Interviewer: The target is a bacterial DUF1292 domain-containing protein, with this sequence: MEIEIAARQYHDQEGTARRFHYFLTIDQEETPQFFCENYGVRVAEEAGTETVIPMITTSAARIDELIALLVENQVGPAGLMDVVMEWL

The starting binder is a nanobody: EVQLVESGGGVVQPGGSLRLSCAASGFLSVLLPYSWVRQAPGKGPEWVSSIRGYRDTILYADSVKGRFTISRDNSKNTLYLQMNSLRPEDTALYYCAKESYEIPGAFDYSSQGTLVTVSS

Predicted structure:
Amino acid sequence: MEIEIAARQYHDQEGTARRFHYFLTIDQEETPQFFCENYGVRVAEEAGTETVIPMITTSAARIDELIALLVENQVGPAGLMDVVMEWL
Amino acid sequence: EVQLVESGGGVVQPGGSLRLSCAASGFLSVLLPYSWVRQAPGKGPEWVSSIRGYRDTILYADSVKGRFTISRDNSKNTLYLQMNSLRPEDTALYYCAKESYEIPGAFDYSSQGTLVTVSS
Repeated sequence: MEIEIAARQYHDQEGTARRFHYFLTIDQEETPQFFCENYGVRVAEEAGTETVIPMITTSAARIDELIALLVENQVGPAGLMDVVMEWL
Repeated sequence: EVQLVESGGGVVQPGGSLRLSCAASGFLSVLLPYSWVRQAPGKGPEWVSSIRGYRDTILYADSVKGRFTISRDNSKNTLYLQMNSLRPEDTALYYCAKESYEIPGAFDYSSQGTLVTVSS
């Protein structure tokens, strides 16, 4: 399951407008005894480029922190893995 | 750090409508509820409505059910409260708040409030 949580437009070095879409990914695990959600991110550009990193953390606070970092710094699909790996 | 800024308050006649907005500085979390709270002159805070972007999505206080509608637009980082069929007892300072990750039922952030006055 995925939920779009933000979209941001920025201008590259040539002044060209680019637009990124940020998604929360949710992988649900359920047993008779408990229910668990594992959160990841997807970042997509309107040109069809995207990067998905699922199952990063089960912490709502941690994944919202990561999403805030991605959105605040306008991280695109190409940079997503590097940012996530450094953040971990 | 999340900042919440509300707008849309004003003076209306009974039976009138207003739409309040609450814009977030970053993004609207979908994992924790956001709420509208009001405080009438000389009274304590009263919870009005809550919305979660995911699971268990919308709740209303009995006093506003059927008249108020909470919604959110994630692309604009904005929470809304559509208030219809307004009554003089709806007069209050209205503010929005985000629920805490750490203390259930507590708010991590709240806005300063926008005054809604319902009078003829």

Where does it sit?

Designer: Against a target helix running from Ala60 to Val71, and strands carrying Ile3, Ile5, Leu24, Ile26, Glu37 and Tyr39. Numbering is sequential along each chain, without an antibody scheme. All structures and outcomes here are computed predictions, untested by experiment.

Interviewer: Evaluate the nanobody variant G26W+L31K+Y101F: better binder, worse binder, or equivalent?

Designer: A far worse binder, by prediction. In the parent sequence, Gly26's backbone hydrogen-bonds to target Arg8, Leu31 rests against target Leu24, Tyr39 and Ala60, and Tyr101 hydrogen-bonds to target Asp64. The variant cannot be placed reliably. Burying lysine may be costly, but no change is isolated.

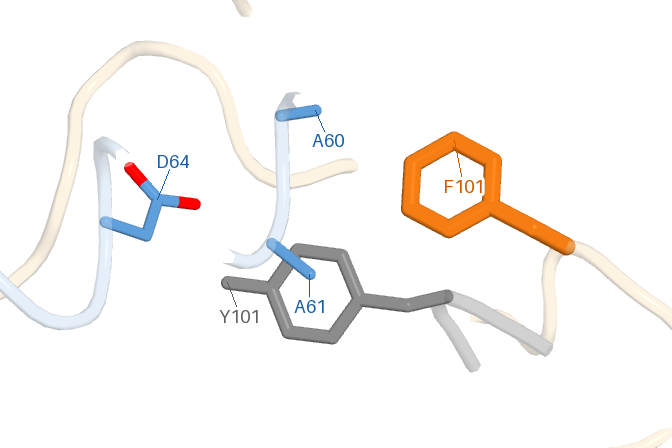
Y101F overlaid on the parent's pose near target Ala60, Ala61 and Asp64, with the old side chain gray, the new orange and target residues blue. In every panel, a dashed line is a polar contact in that particular model; some don't hold up in repeat predictions, and the text doesn't count them.

Interviewer: F27L+I58T+I103R and the parent sequence bind about equally. True or false?

Designer: True, as modelled, so the parent stays. Binder Phe27 touches target Asp64, Ile67 and Ala68, whereas leucine meets Ile5, Ile67 and Val71. That greasy packing may offset lost contacts with target Ile3, Glu4 and Arg8. Neither other position makes lasting contact.

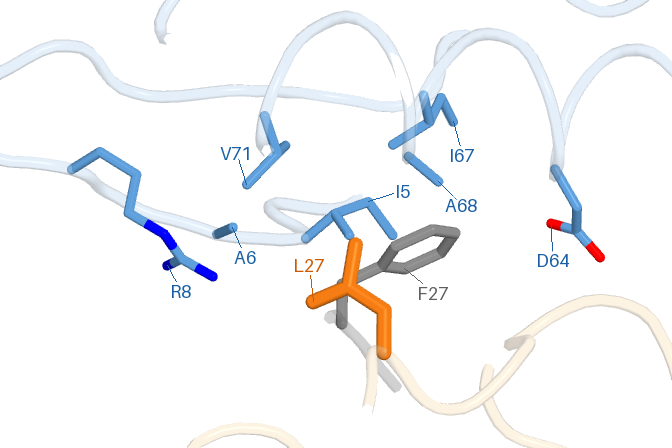
F27L near target Ile5, Asp64, Ile67, Ala68 and Val71.

Interviewer: How does L31D+Y101R alter recognition of the target?

Designer: Predicted recognition worsens sharply, leaving no dependable pose. Charges replace binder Leu31 and Tyr101, which both cover target Ala60, and probably suit that largely nonpolar patch poorly.

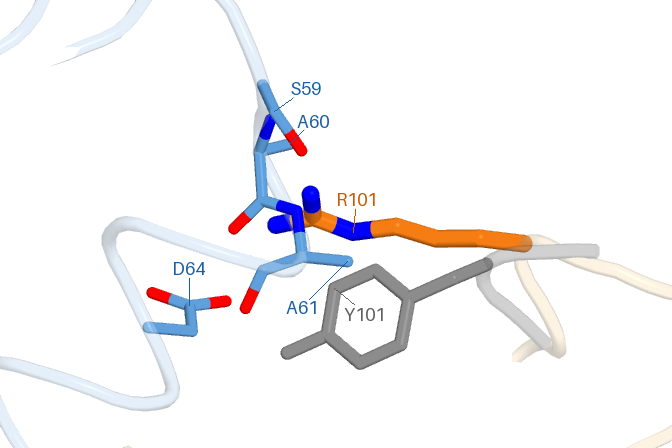
Y101R overlaid on the parent's pose near target Ala60, Ala61 and Asp64.

Interviewer: Could F27L+E102D+I103R weaken the interaction?

Designer: Unlikely; it is predicted to strengthen it, and becomes the parent sequence. Binder Leu27 again meets target Ile5, Ile67 and Val71, while hydrogen bonds to target Glu4 and Arg8 disappear. The earlier leucine variant differs only at binder positions 58 and 102, neither in steady contact, so contacts don't explain the gain.

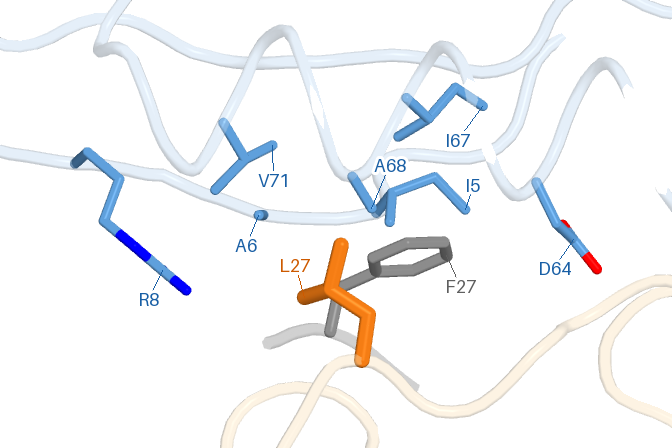
F27L beside target Ile5, Ile67 and Val71.

Interviewer: Does V30F sacrifice binding strength?

Designer: Yes, a great deal of predicted strength. Binder Val30 nestles against target Ile3 and Ile5; with phenylalanine, no convincing arrangement emerges. The ring may be hard to accommodate in this version of the loop.

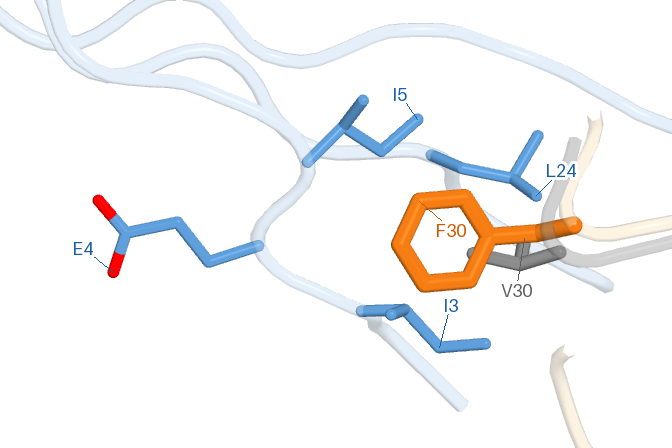
V30F near target Ile3, Ile5 and Leu24.

Interviewer: Evaluate V30F+P33F: better, worse, or equivalent?

Designer: A better binder, as computed, and both changes carry forward. Binder Phe30 keeps valine's partners, target Ile3 and Ile5, and binder Tyr54 regains a hydrogen bond to target Gln28. Since V30F alone fares badly, P33F makes the difference. Position 33 has no steady contact either way, so perhaps replacing the rigid proline lets the loop accommodate the ring.

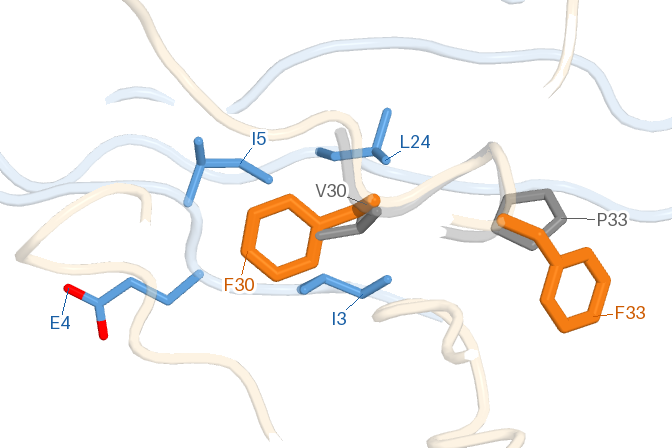
V30F+P33F with target Ile3, Ile5 and Leu24.

Interviewer: F30K+Y101N binds about as well as the parent sequence. True or false?

Designer: False; it is expected to bind far worse, and its placement is uncertain. Polar side chains replace the rings covering target Ile3, Ile5, Ala60 and Ala61, plausibly weakening two hydrophobic patches at once.

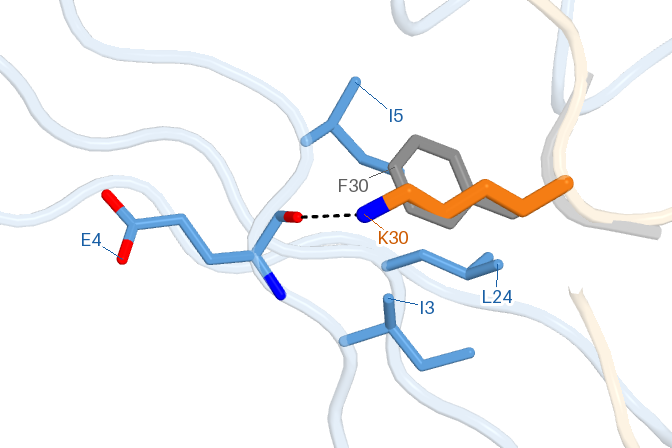
F30K near target Ile3, Ile5 and Leu24.

Interviewer: How does Y54F+Y101S alter recognition?

Designer: Modelled recognition worsens greatly, with no trustworthy pose. Phenylalanine lacks the hydroxyl that links binder Tyr54 to target Gln28 and Glu37, and serine lacks the ring that binder Tyr101 lays on the target helix. Either loss could matter.

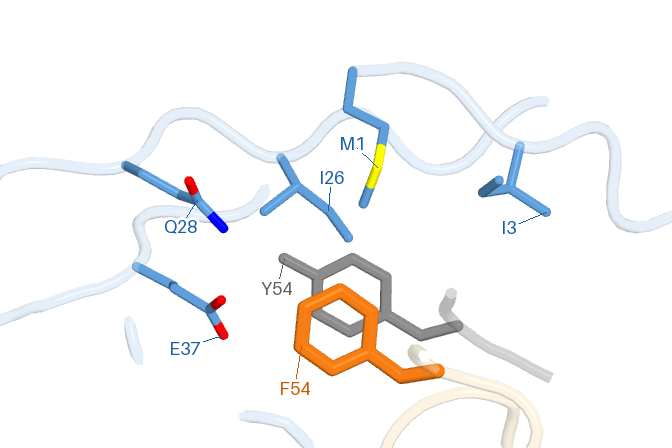
Y54F near target Ile26, Gln28 and Glu37.

Interviewer: Could S29H weaken the interaction?

Designer: Yes, severely, the prediction says. Binder Ser29 hydrogen-bonds to target Asp64, while the histidine variant finds no clear seat. A small hydroxyl probably fits there more easily than a ring.

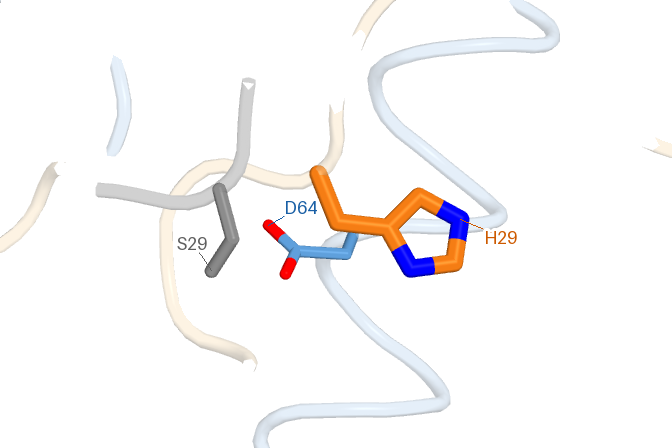
S29H beside target Asp64.

Interviewer: Does S29Y+Y54R sacrifice binding strength?

Designer: Yes, predicted strength falls steeply. Binder Tyr29 leans on target Asp64 but hydrogen-bonds to Glu65 instead, and binder Tyr101 loses its hold on Asp64. Binder Arg54 forms a salt bridge with target Glu37 but loses tyrosine's packing. New contacts from binder Leu27 and Phe30 apparently cannot compensate.

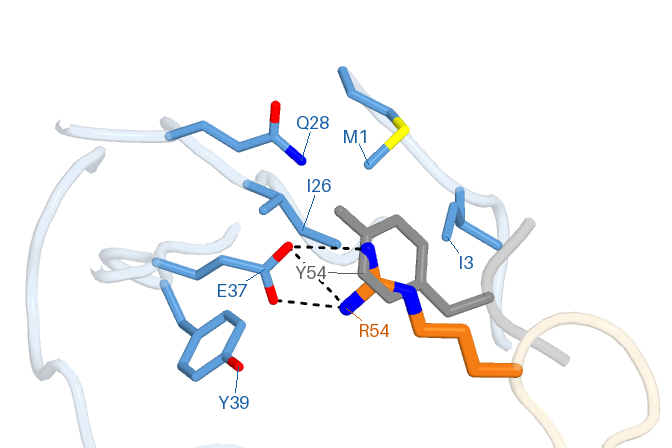
Y54R near target Ile3, Ile26 and Glu37.

Interviewer: Evaluate F30I+Y54F: better, worse, or equivalent?

Designer: Far worse, by prediction. Both positions keep their packing partners, but the hydrogen bonds to target Gln28 and Glu37 vanish. That suggests binder position 54 needs a polar group, though the smaller Ile30 may also contribute.

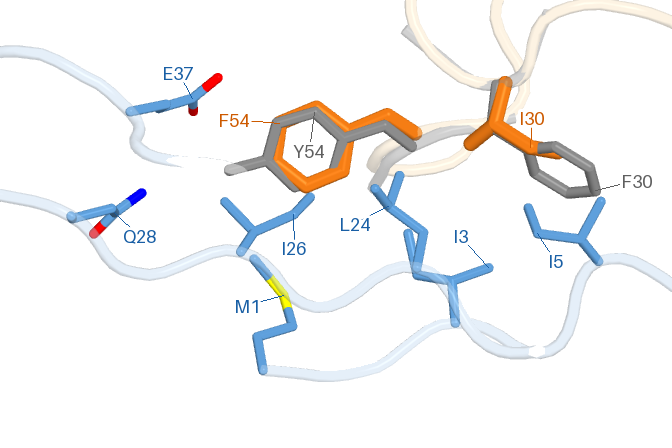
F30I+Y54F with target Ile3, Ile5, Gln28 and Glu37.

Interviewer: R55L and the parent sequence bind about equally. True or false?

Designer: False; the variant is predicted to bind better and becomes the parent. Binder Arg55, originally salt-bridged to target Glu37, by now only grazes target Met1 and Gln28. Leucine just brushes Met1. Shedding an unpaired charge may help, but such faint contacts explain little.

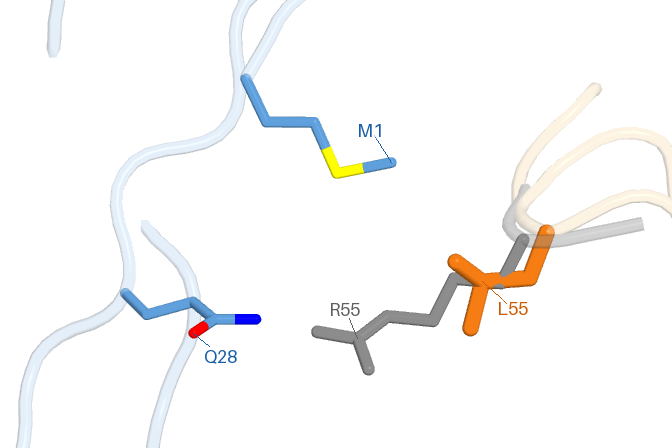
R55L near target Met1 and Gln28.

Interviewer: How does L27I+S29L+Y54I alter recognition?

Designer: Computed recognition becomes much poorer, and the pose is unresolved. Binder Leu27, against target Val71, changes only in shape. The other changes remove hydroxyls that bond to target Asp64 and Glu37, which seems the likelier cost.

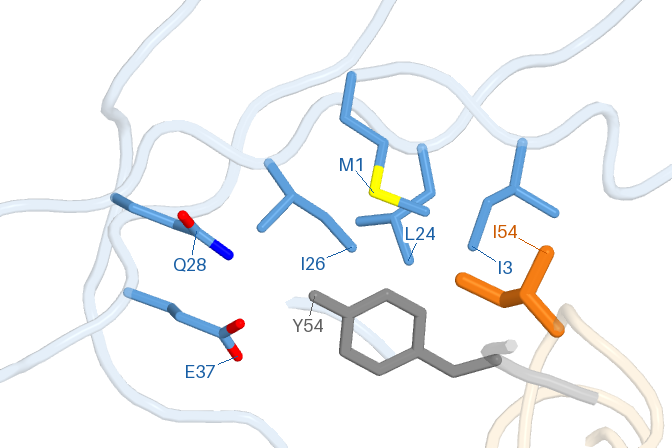
Y54I overlaid on the parent's pose near target Ile3, Ile26 and Glu37.

Interviewer: Could Y54W weaken the interaction?

Designer: Yes, a large weakening is expected, with no reliable placement. Binder Tyr54 lies against target Met1, Ile3 and Ile26 while bonding to Glu37. Tryptophan is bulkier and holds its hydrogen-bond donor elsewhere, so it probably cannot do both jobs.

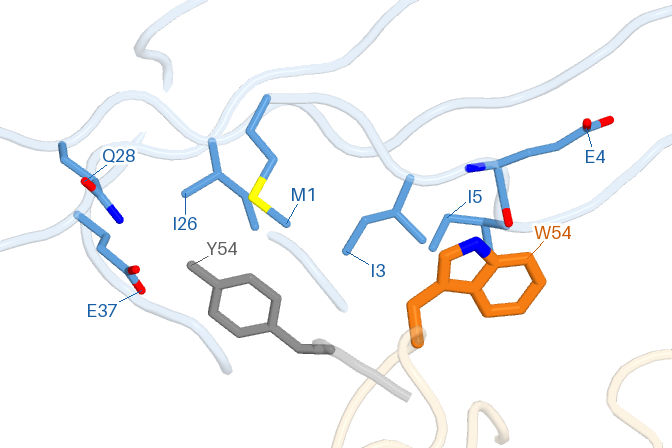
Y54W overlaid on the parent's pose near target Met1, Ile3, Ile26 and Glu37.

Interviewer: Does L27W+F30S sacrifice binding strength?

Designer: Yes, heavily, as modelled. Binder Trp27 keeps target Val71 and adds Arg8 and Ala68, but binder Ser30 reaches only target Ile3, losing Ile5. Reduced hydrophobic cover, excess bulk at 27, or both could be responsible.

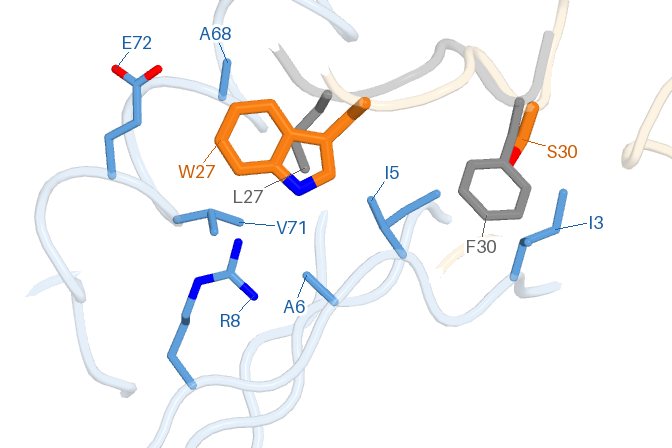
L27W+F30S with target Ile3, Ile5, Arg8, Ala68 and Val71.

Interviewer: Evaluate L27F: better, worse, or equivalent?

Designer: A worse binder, by prediction. Phenylalanine touches target Ala68 as well as leucine's partner, Val71, so wider contact is no guarantee of improvement. Leucine's smaller, branched shape may suit the helix better.

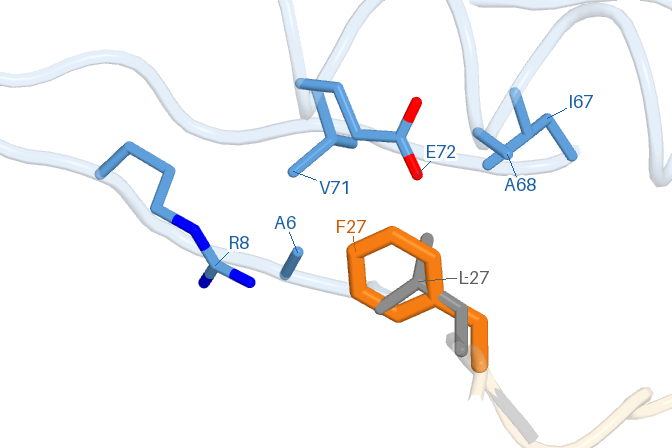
L27F near target Ile67, Ala68 and Val71.

Interviewer: L32V+Y54R binds about as well as the parent sequence. True or false?

Designer: False; it is predicted to bind better, and both changes stay. Binder Arg54 trades tyrosine's hydrogen bond to target Glu37 for a salt bridge, losing Met1 but still lying against Ile3 and Ile26. That packing is absent in S29Y+Y54R, so context seems to matter. Binder position 32 makes no lasting contact before or after, yet may share the credit.

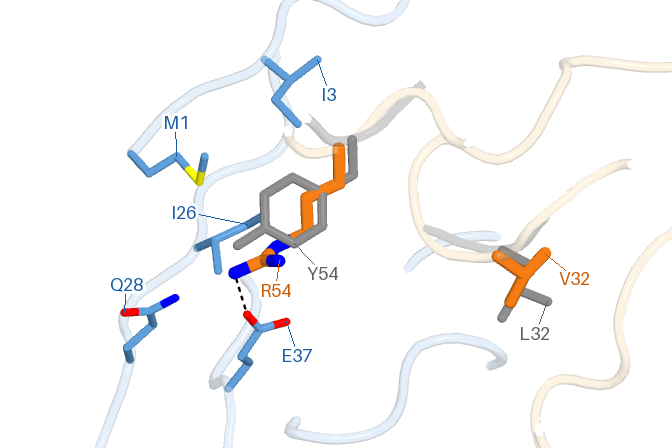
L32V+Y54R with target Ile3, Ile26 and Glu37.

Interviewer: Which design is best overall?

Designer: The one carrying F27L+V30F+L32V+P33F+Y54R+R55L+E102D+I103R. It is predicted to bind far better than the start, with moderate confidence in its interface. Its sequence is: EVQLVESGGGVVQPGGSLRLSCAASGLLSFLVFYSWVRQAPGKGPEWVSSIRGRLDTILYADSVKGRFTISRDNSKNTLYLQMNSLRPEDTALYYCAKESYDRPGAFDYSSQGTLVTVSS

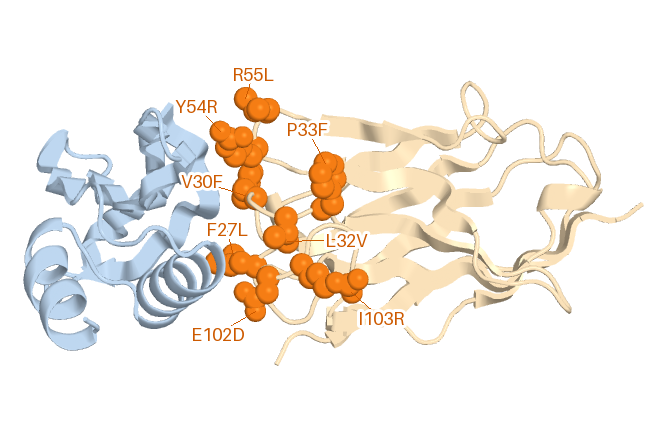
The whole final complex, with the target pale blue, the binder pale orange and side chains differing from the start as orange spheres.

Interviewer: What does this target want from a binder?

Designer: The predictions favor hydrophobic cover, plus partners for two acidic residues. The cover comes from binder Leu27 on target Val71, Phe30 on target Ile3 and Ile5, Leu31 on target Leu24, Tyr39 and Ala60, and Leu55 on target Met1. Phe30 is favored only alongside P33F.

Target Asp64 takes hydrogen bonds from the binder's small Ser29 and from Tyr101, whose ring also covers the helix. Target Glu37 pairs with binder position 54, which seems to need both packing and a well-placed polar tip: tyrosine, or arginine in the final setting.

The predictions argue against bulk at binder position 29, aromatic rings at 27, polar residues at 30, and tryptophan or purely nonpolar residues at 54. They also discourage charging position 31 or replacing Tyr101, although those changes appear only in combinations.